Researcher: The target is holo-[acyl-carrier-protein] synthase from a Deltaproteobacteria bacterium.

Target sequence: MKTSNGVCSTGIDIVYIPRLVKYINDEAFLDRLLTDVEREYIFTKKIPYKHLAGRFAAKEAVMKALGTGWDKGIGWRDIEVINTPDGRPAVRLHSKAKDIVQSKNIFLSISYAKDIAVACAVLEGANELSHSNPCL

Starting minibinder sequence: RRFFSEGMSAREAVSGAVDLLLEALSGDVSGGRRISSAEELLRALRRYARSRNETIRLLARAFLRQFRERGWIDDDDDDQ

Structure prediction before any mutation:
């Protein structure tokens, strides 16, 4: 029996990329959804609204894995998607979202095909006390 | 083809789950919402939903839930 790790929850989301086209020039929407780091990343891309859709899907997937909602004191900017040096997406949590995760691990994957962005998140616990729910 | 193995880490399983979904959704269904591999995807997801690997099992069940919520499959998976 594994004593250190167990999967607590998962989240997935599927976004129709063209849905985001009208928002790429909406400053209020971008400010609400994206951190400065995320905005800079998206606008370095040849097709920014595609990557906007990816961020949207990723934040939805992570929120589902956290088991909470957007209006529960967690904003979109509290779930920040960053890229590691090798280009893989990772999650940086802020404020209440960070408090919920504590010492758990989050794994994220984002990918694209045709008009679809897909994100998948897994929350994995690492509690020492296997007698209790490691996901609390 | 296999997208998962029982020995996968959580990081590997997440990537495999995205690859599985993309393969199913990348079929060309012009004007329609049905993809030619949807039944293959459903069969694979139902098999993985019984996986001994906890990460694979939970991811497969999450995909099935999402597909039901989107109306891409019926709630009764036995009625194919």
């Amino acid at each position: 029996m594994k004593t250190s790790n167990g999967v607590c929850s998962t989240g997935i989301d599927i976004v129709y990329i063209p849905r985001l086209v009208k928002y790429i020039n909406d400053e209020a929407f971008l400010d609400r959804l994206l951190t400065d780091v995320e905005r800079e990343y998206i606008f370095t891309k040849k097709i920014p609204y595609k990557h906007l859709a990816g961020r949207f899907a990723a934040k939805e997937a992570v929120m589902k894995a956290l088991g909470t909602g957007w209006d529960k004191g967690i904003g979109w900017r509290d779930i920040e998607v960053i890229n590691t040096p090798d280009g893989r997406p990772a999650v940086r949590l802020h404020s209440k979202a960070k408090d919920i995760v504590q010492s758990k691990n989050i794994f994220l994957s984002i990918s694209y095909a045709k008009d679809i962005a897909v994100a998948c998140a897994v929350l994995e616990g690492a509690n020492e006390l296997s007698h209790s729910n490691p996901c609390l | 083809r296999r997208f998962f193995s029982e020995g996968m880490s959580a990081r590997e399983a997440v990537s495999g789950a995205v690859d599985l979904l993309l393969e199913a959704l990348s079929g060309d269904v012009s004007g329609g919402r049905r993809i030619s591999s949807a039944e293959e995807l459903l069969r694979a997801l139902r098999r993985y939903a019984r996986s001994r690997n906890e990460t694979i099992r939970l991811l497969a069940r999450a995909f099935l839930r999402q597909f039901r919520e989107r109306g891409w499959i019926d709630d009764d998976d036995d009625d194919q």

Modeller: All structures and binding outcomes here are computational estimates, and none has been measured.

Researcher: What does V18E, in the binder's first helix, do?

Modeller: Predicted affinity decreases. The mutation swaps a hydrophobic side chain for a charged one, but neither design docks reliably, so contacts cannot tell us why.

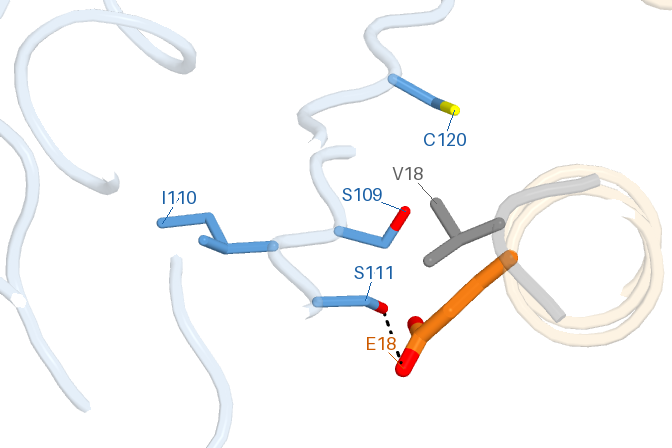
V18E near target S109, I110, S111 and C120, with the old side chain gray, the new one orange and target residues blue. The close-ups each come from a single predicted structure, whose polar contacts are dashed; the text follows the consensus of the predictions, so the two can differ.

Researcher: And V18H at the same position?

Modeller: It also underperforms the starting design in silico, again with an uncertain pose. Both replacements are more polar than valine, which may hint at a hydrophobic preference.

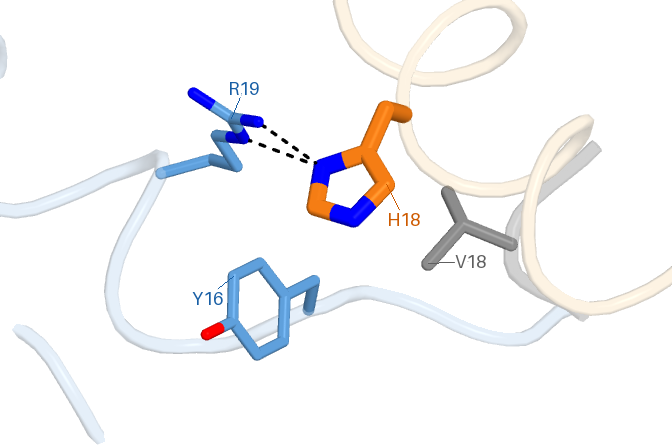
V18H with target Y16 and R19, the old binder overlaid on the new pose.

Researcher: What about L25Y in the first helix with E54W in the third?

Modeller: Computed binding goes down. The binder still has no dependable placement, and neither aromatic can be blamed individually. The starting design remains the parent.

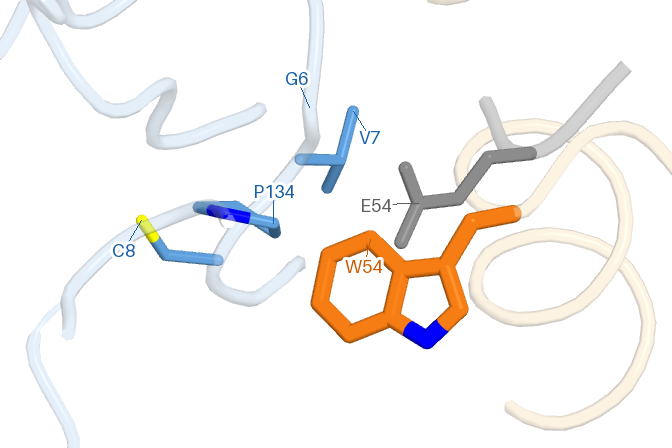
E54W beside target G6, V7, C8 and P134.

Researcher: How does Q66D, in the third helix, fare?

Modeller: The modelled interaction gets stronger, and this variant becomes the parent. A defined pose appears, with D66 lying against target I12 and forming a salt bridge with target K64. That charge pair may help position the binder, despite the like charge of target D13 nearby.

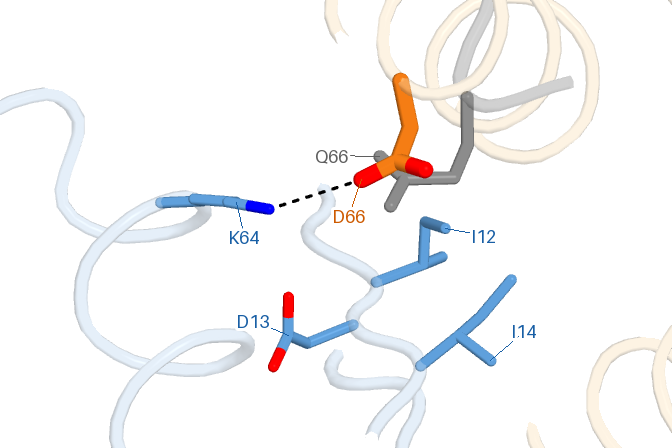
Q66D among target I12, D13, I14 and K64.

Researcher: What happens with S15E, in the first helix, plus E54P?

Modeller: Predicted affinity increases, so both are carried forward. Binder S15 only grazes target S109, whereas E15 makes a salt bridge with target R88. Binder E54 hardly reaches target V7, whereas the nonpolar ring of P54 rests on it. Either change could account for the gain.

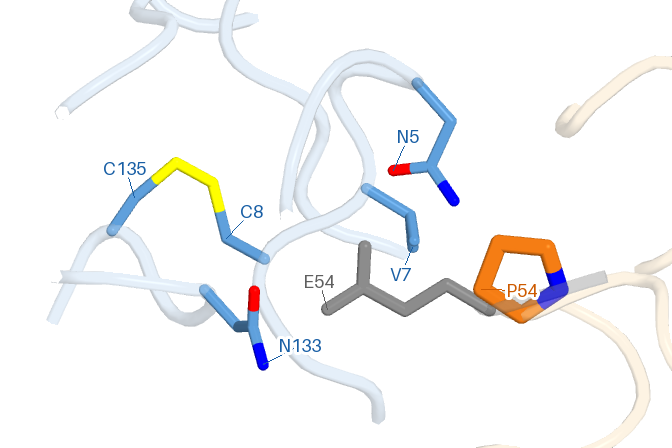
E54P with target N5, V7, C8, N133 and C135.

Researcher: And T55A, next door in the third helix?

Modeller: Computed binding goes up sharply, giving a new parent. Binder T55 packs against target V7 and V122, while A55 only brushes target V7 and T10. Less contact does not itself explain the gain. Alanine is smaller and favors helices, so it may let this helix settle better against the target.

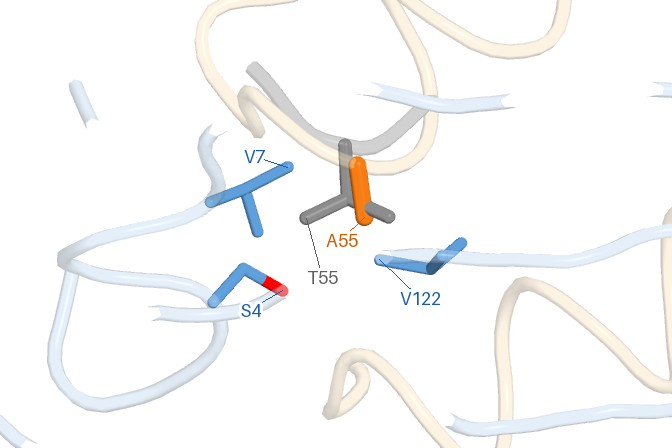
T55A near target S4, V7 and V122.

Researcher: What does F63M do, further along that helix?

Modeller: It outperforms the parent in silico and takes its place. Binder F63 touches target I12 and C120, and M63 keeps only the I12 contact. A flexible, unbranched side chain may fit this hydrophobic spot more comfortably than a rigid ring.

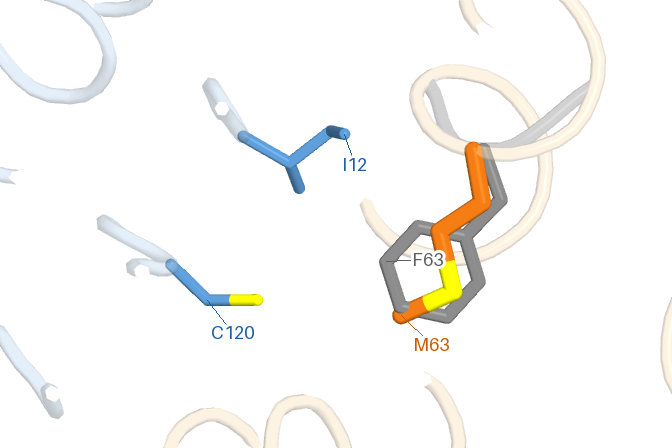
F63M beside target I12 and C120.

Researcher: How about its neighbor, with A62D?

Modeller: Computed binding is about level, so the parent stays. Like alanine, D62 contacts target I12, and it adds packing and a hydrogen bond with target T10, plus a hydrogen bond to the backbone of target G11. Elsewhere, binder A55 gains target V122 and binder W72 loses target I14. The cost of stripping water from a carboxylate may cancel the new bonds.

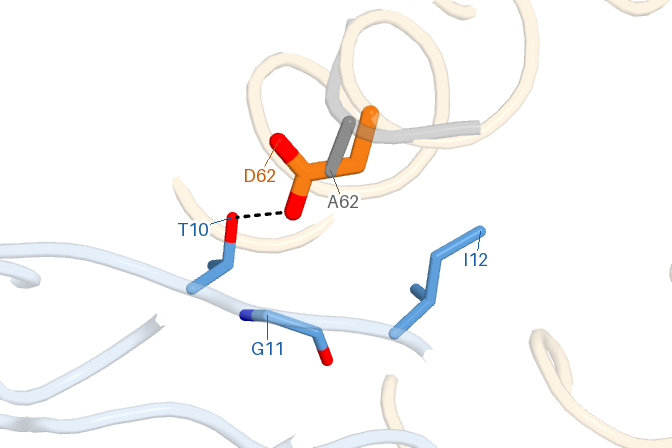
A62D with target T10, G11 and I12.

Researcher: What about G27E, in the loop after the first helix?

Modeller: It is predicted to be harmless, but brings no gain and is not kept. Neither glycine nor glutamate makes lasting contact with the target.

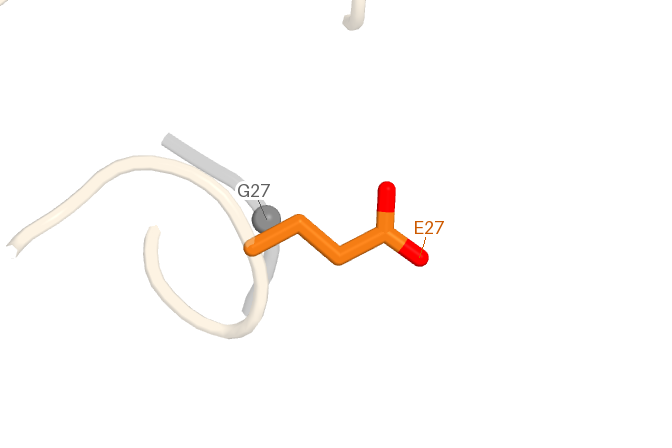
G27E, with no target residue close enough to draw.

Researcher: And A17V, within the first helix?

Modeller: The modelled interaction gets much weaker. Both side chains sit on target C120, but with valine, binder V18 loses target V118 and A119, and binder P54 loses target V7. Binder L58 picks up V7 instead. The branched side chain probably crowds a tight spot and shifts the binder.

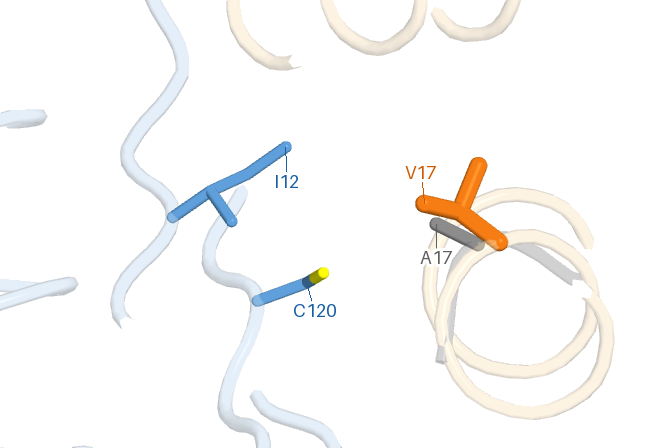
A17V near target I12 and C120.

Researcher: What comes of pairing R11A and S26V, at opposite ends of that helix?

Modeller: Predicted affinity hardly moves, and neither is adopted. Binder residue 11 contacts target F107 as either arginine or alanine. Binder S26 has no persistent partner, while V26 reaches target A113, K114 and I116. Binder V14 also gains target L108, yet these additions bring no clear benefit.

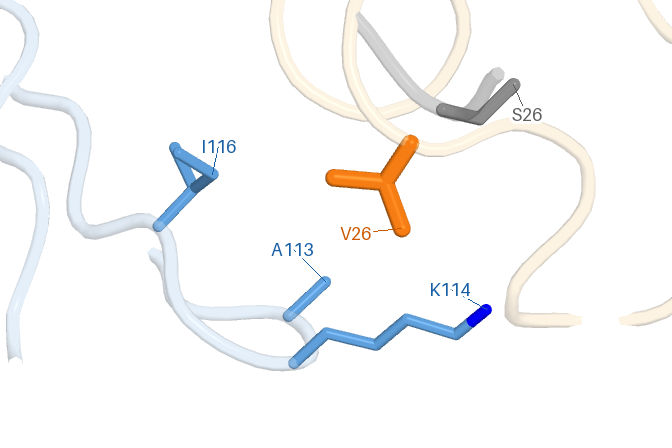
S26V with target A113, K114 and I116.

Researcher: What does the loop mutation V29A do?

Modeller: The variant matches the parent in silico and is set aside. Neither side chain engages the target consistently, so trimming it presumably costs nothing at the interface.

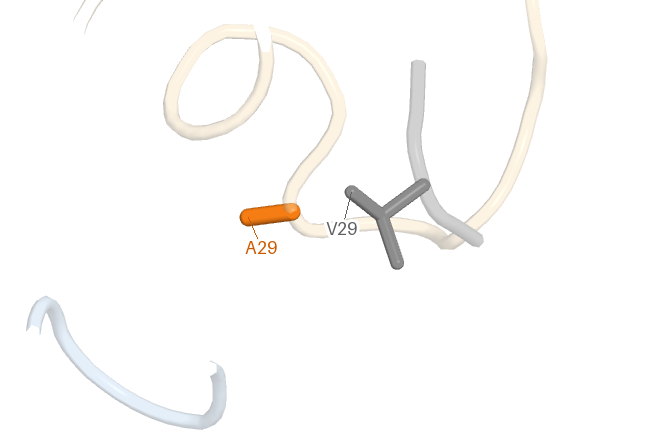
V29A, the old binder overlaid on the new pose, with no target residue close enough to draw.

Researcher: And G32E, also in that loop?

Modeller: Computed binding stays much the same, as does the parent. The added charge finds no regular partner on the target, and the glycine has none either.

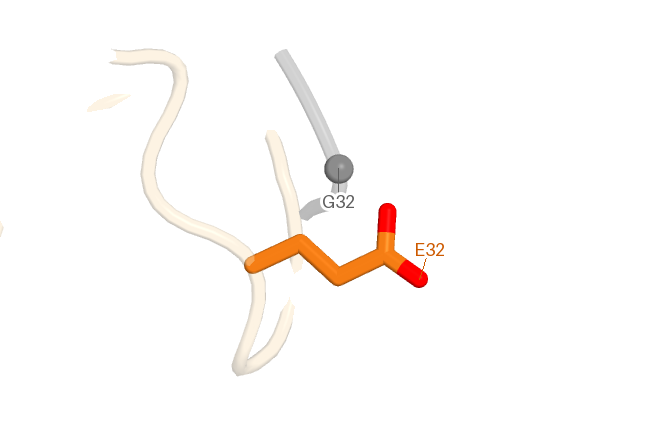
G32E, the old binder overlaid on the new pose, with no target residue in drawing range.

Researcher: How does S26V fare alone?

Modeller: It is predicted to be neutral and is not retained. Valine gains a contact with target K114 that serine lacks, while binder W72 loses target I14. This position seems too peripheral for a little extra packing to matter.

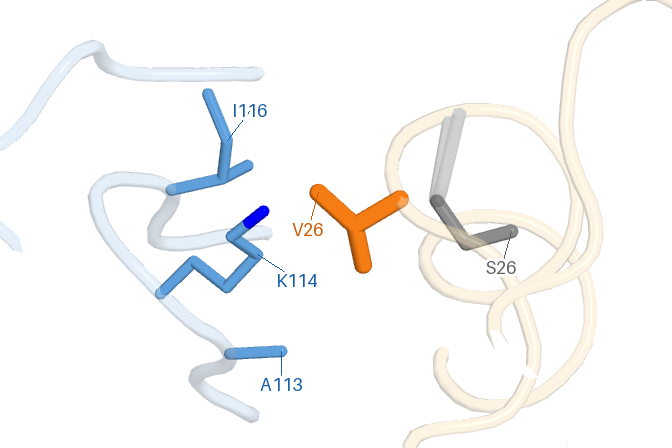
S26V beside target A113, K114 and I116.

Researcher: What about L25E together with M63L?

Modeller: Predicted affinity decreases steeply. Binder L25 lies against target I14, and E25 puts a charge against both I14 and I116 of the target. Binder L63 keeps methionine's contact with target I12. Meanwhile, binder L21 gains target I14 and binder L58 loses target T10. A carboxylate between hydrophobic side chains is a plausible cause, but leucine's branching could also fit poorly, and this variant cannot separate the two.

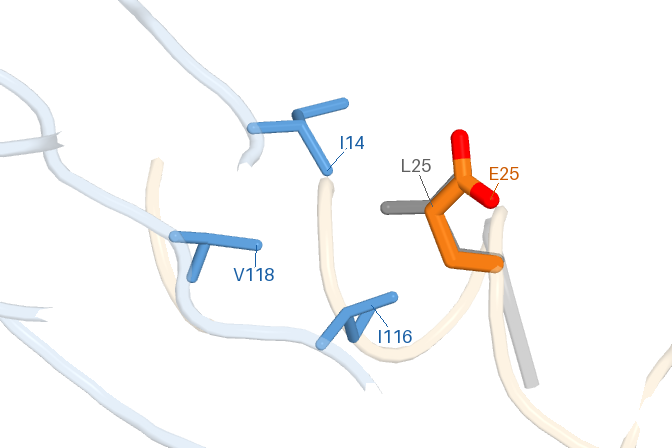
L25E with target I14, I116 and V118.

Researcher: And R11A by itself?

Modeller: The modelled interaction is essentially unchanged, so the parent keeps arginine. Alanine still touches target F107, suggesting that this contact needs neither arginine's length nor its charge.

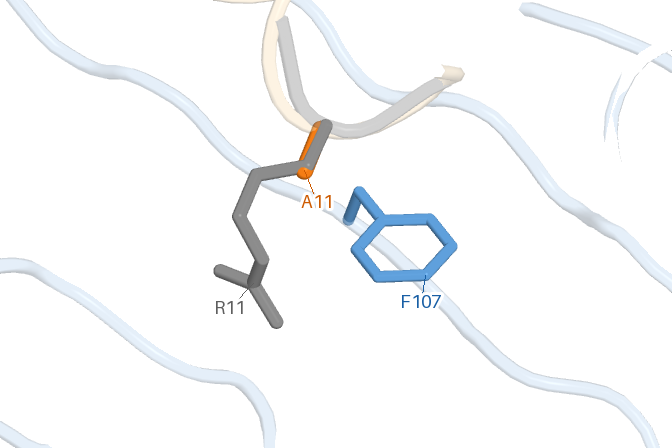
R11A beside target F107.

Researcher: What does E15H do?

Modeller: It performs on a par with the parent in silico and is not taken up. The salt bridge from binder E15 to target R88 gives way to packing and a hydrogen bond between H15 and target S109. The salt bridge therefore looks replaceable.

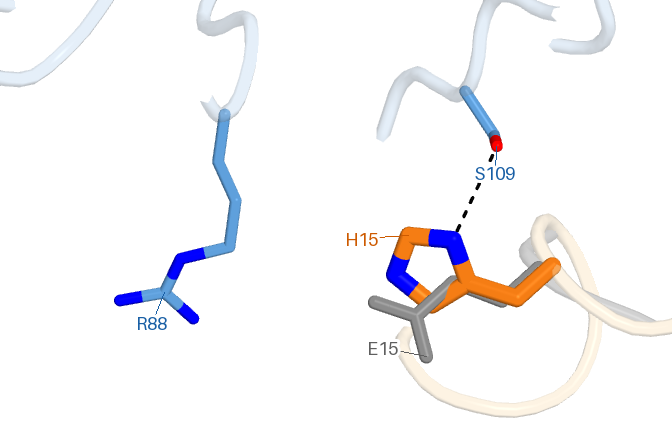
E15H with target R88 and S109.

Researcher: Which design is best overall?

Modeller: The one carrying S15E, E54P, T55A, F63M and Q66D. It far outperforms the starting design in silico and has a confidently predicted interface.

Its sequence is: RRFFSEGMSAREAVEGAVDLLLEALSGDVSGGRRISSAEELLRALRRYARSRNPAIRLLARAMLRDFRERGWIDDDDDDQ

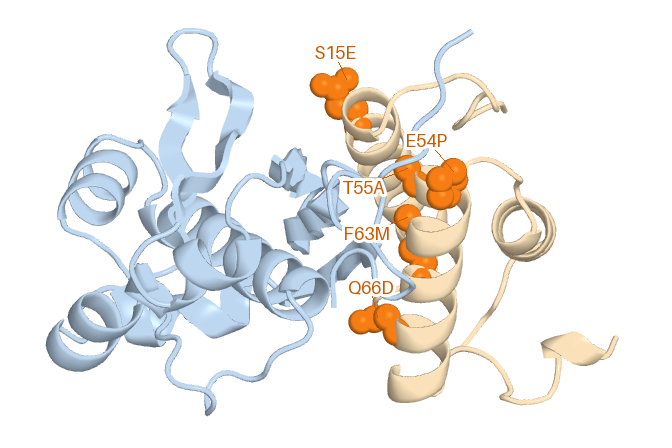
The whole final complex, with the target pale blue, the binder pale orange and side chains that differ from the start as orange spheres.

Researcher: So what does this target want from a binder?

Modeller: The predictions favor two helices presenting mostly hydrophobic side chains to the target's strands. In the first helix, binder A10 and V14 cover target F107 and V122, while A17 and V18 meet target C120. Binder L21 and L22 lie on target V118, and L25 on target I14. In the third helix, binder P54 rests on target V7, L58 and L59 on target T10, and A62 and M63 on target I12.

Fit appears to matter more than bulk, with alanine preferred at binder positions 17 and 55 and methionine over phenylalanine at 63. Polar groups suit the edges. Binder position 15 accepts glutamate or histidine, and R70 hydrogen-bonds to the backbone of target I14. Aspartate is favored at binder position 66, although its salt bridge to target K64 is not evident in the final model.

The predictions argue against enlarging binder A17 to valine and against combining L25E with M63L. More tentatively, they disfavor polar residues at binder position 18. Mutations at binder positions 11, 26, 27, 29 and 32 offer little computed benefit, even when they add contacts.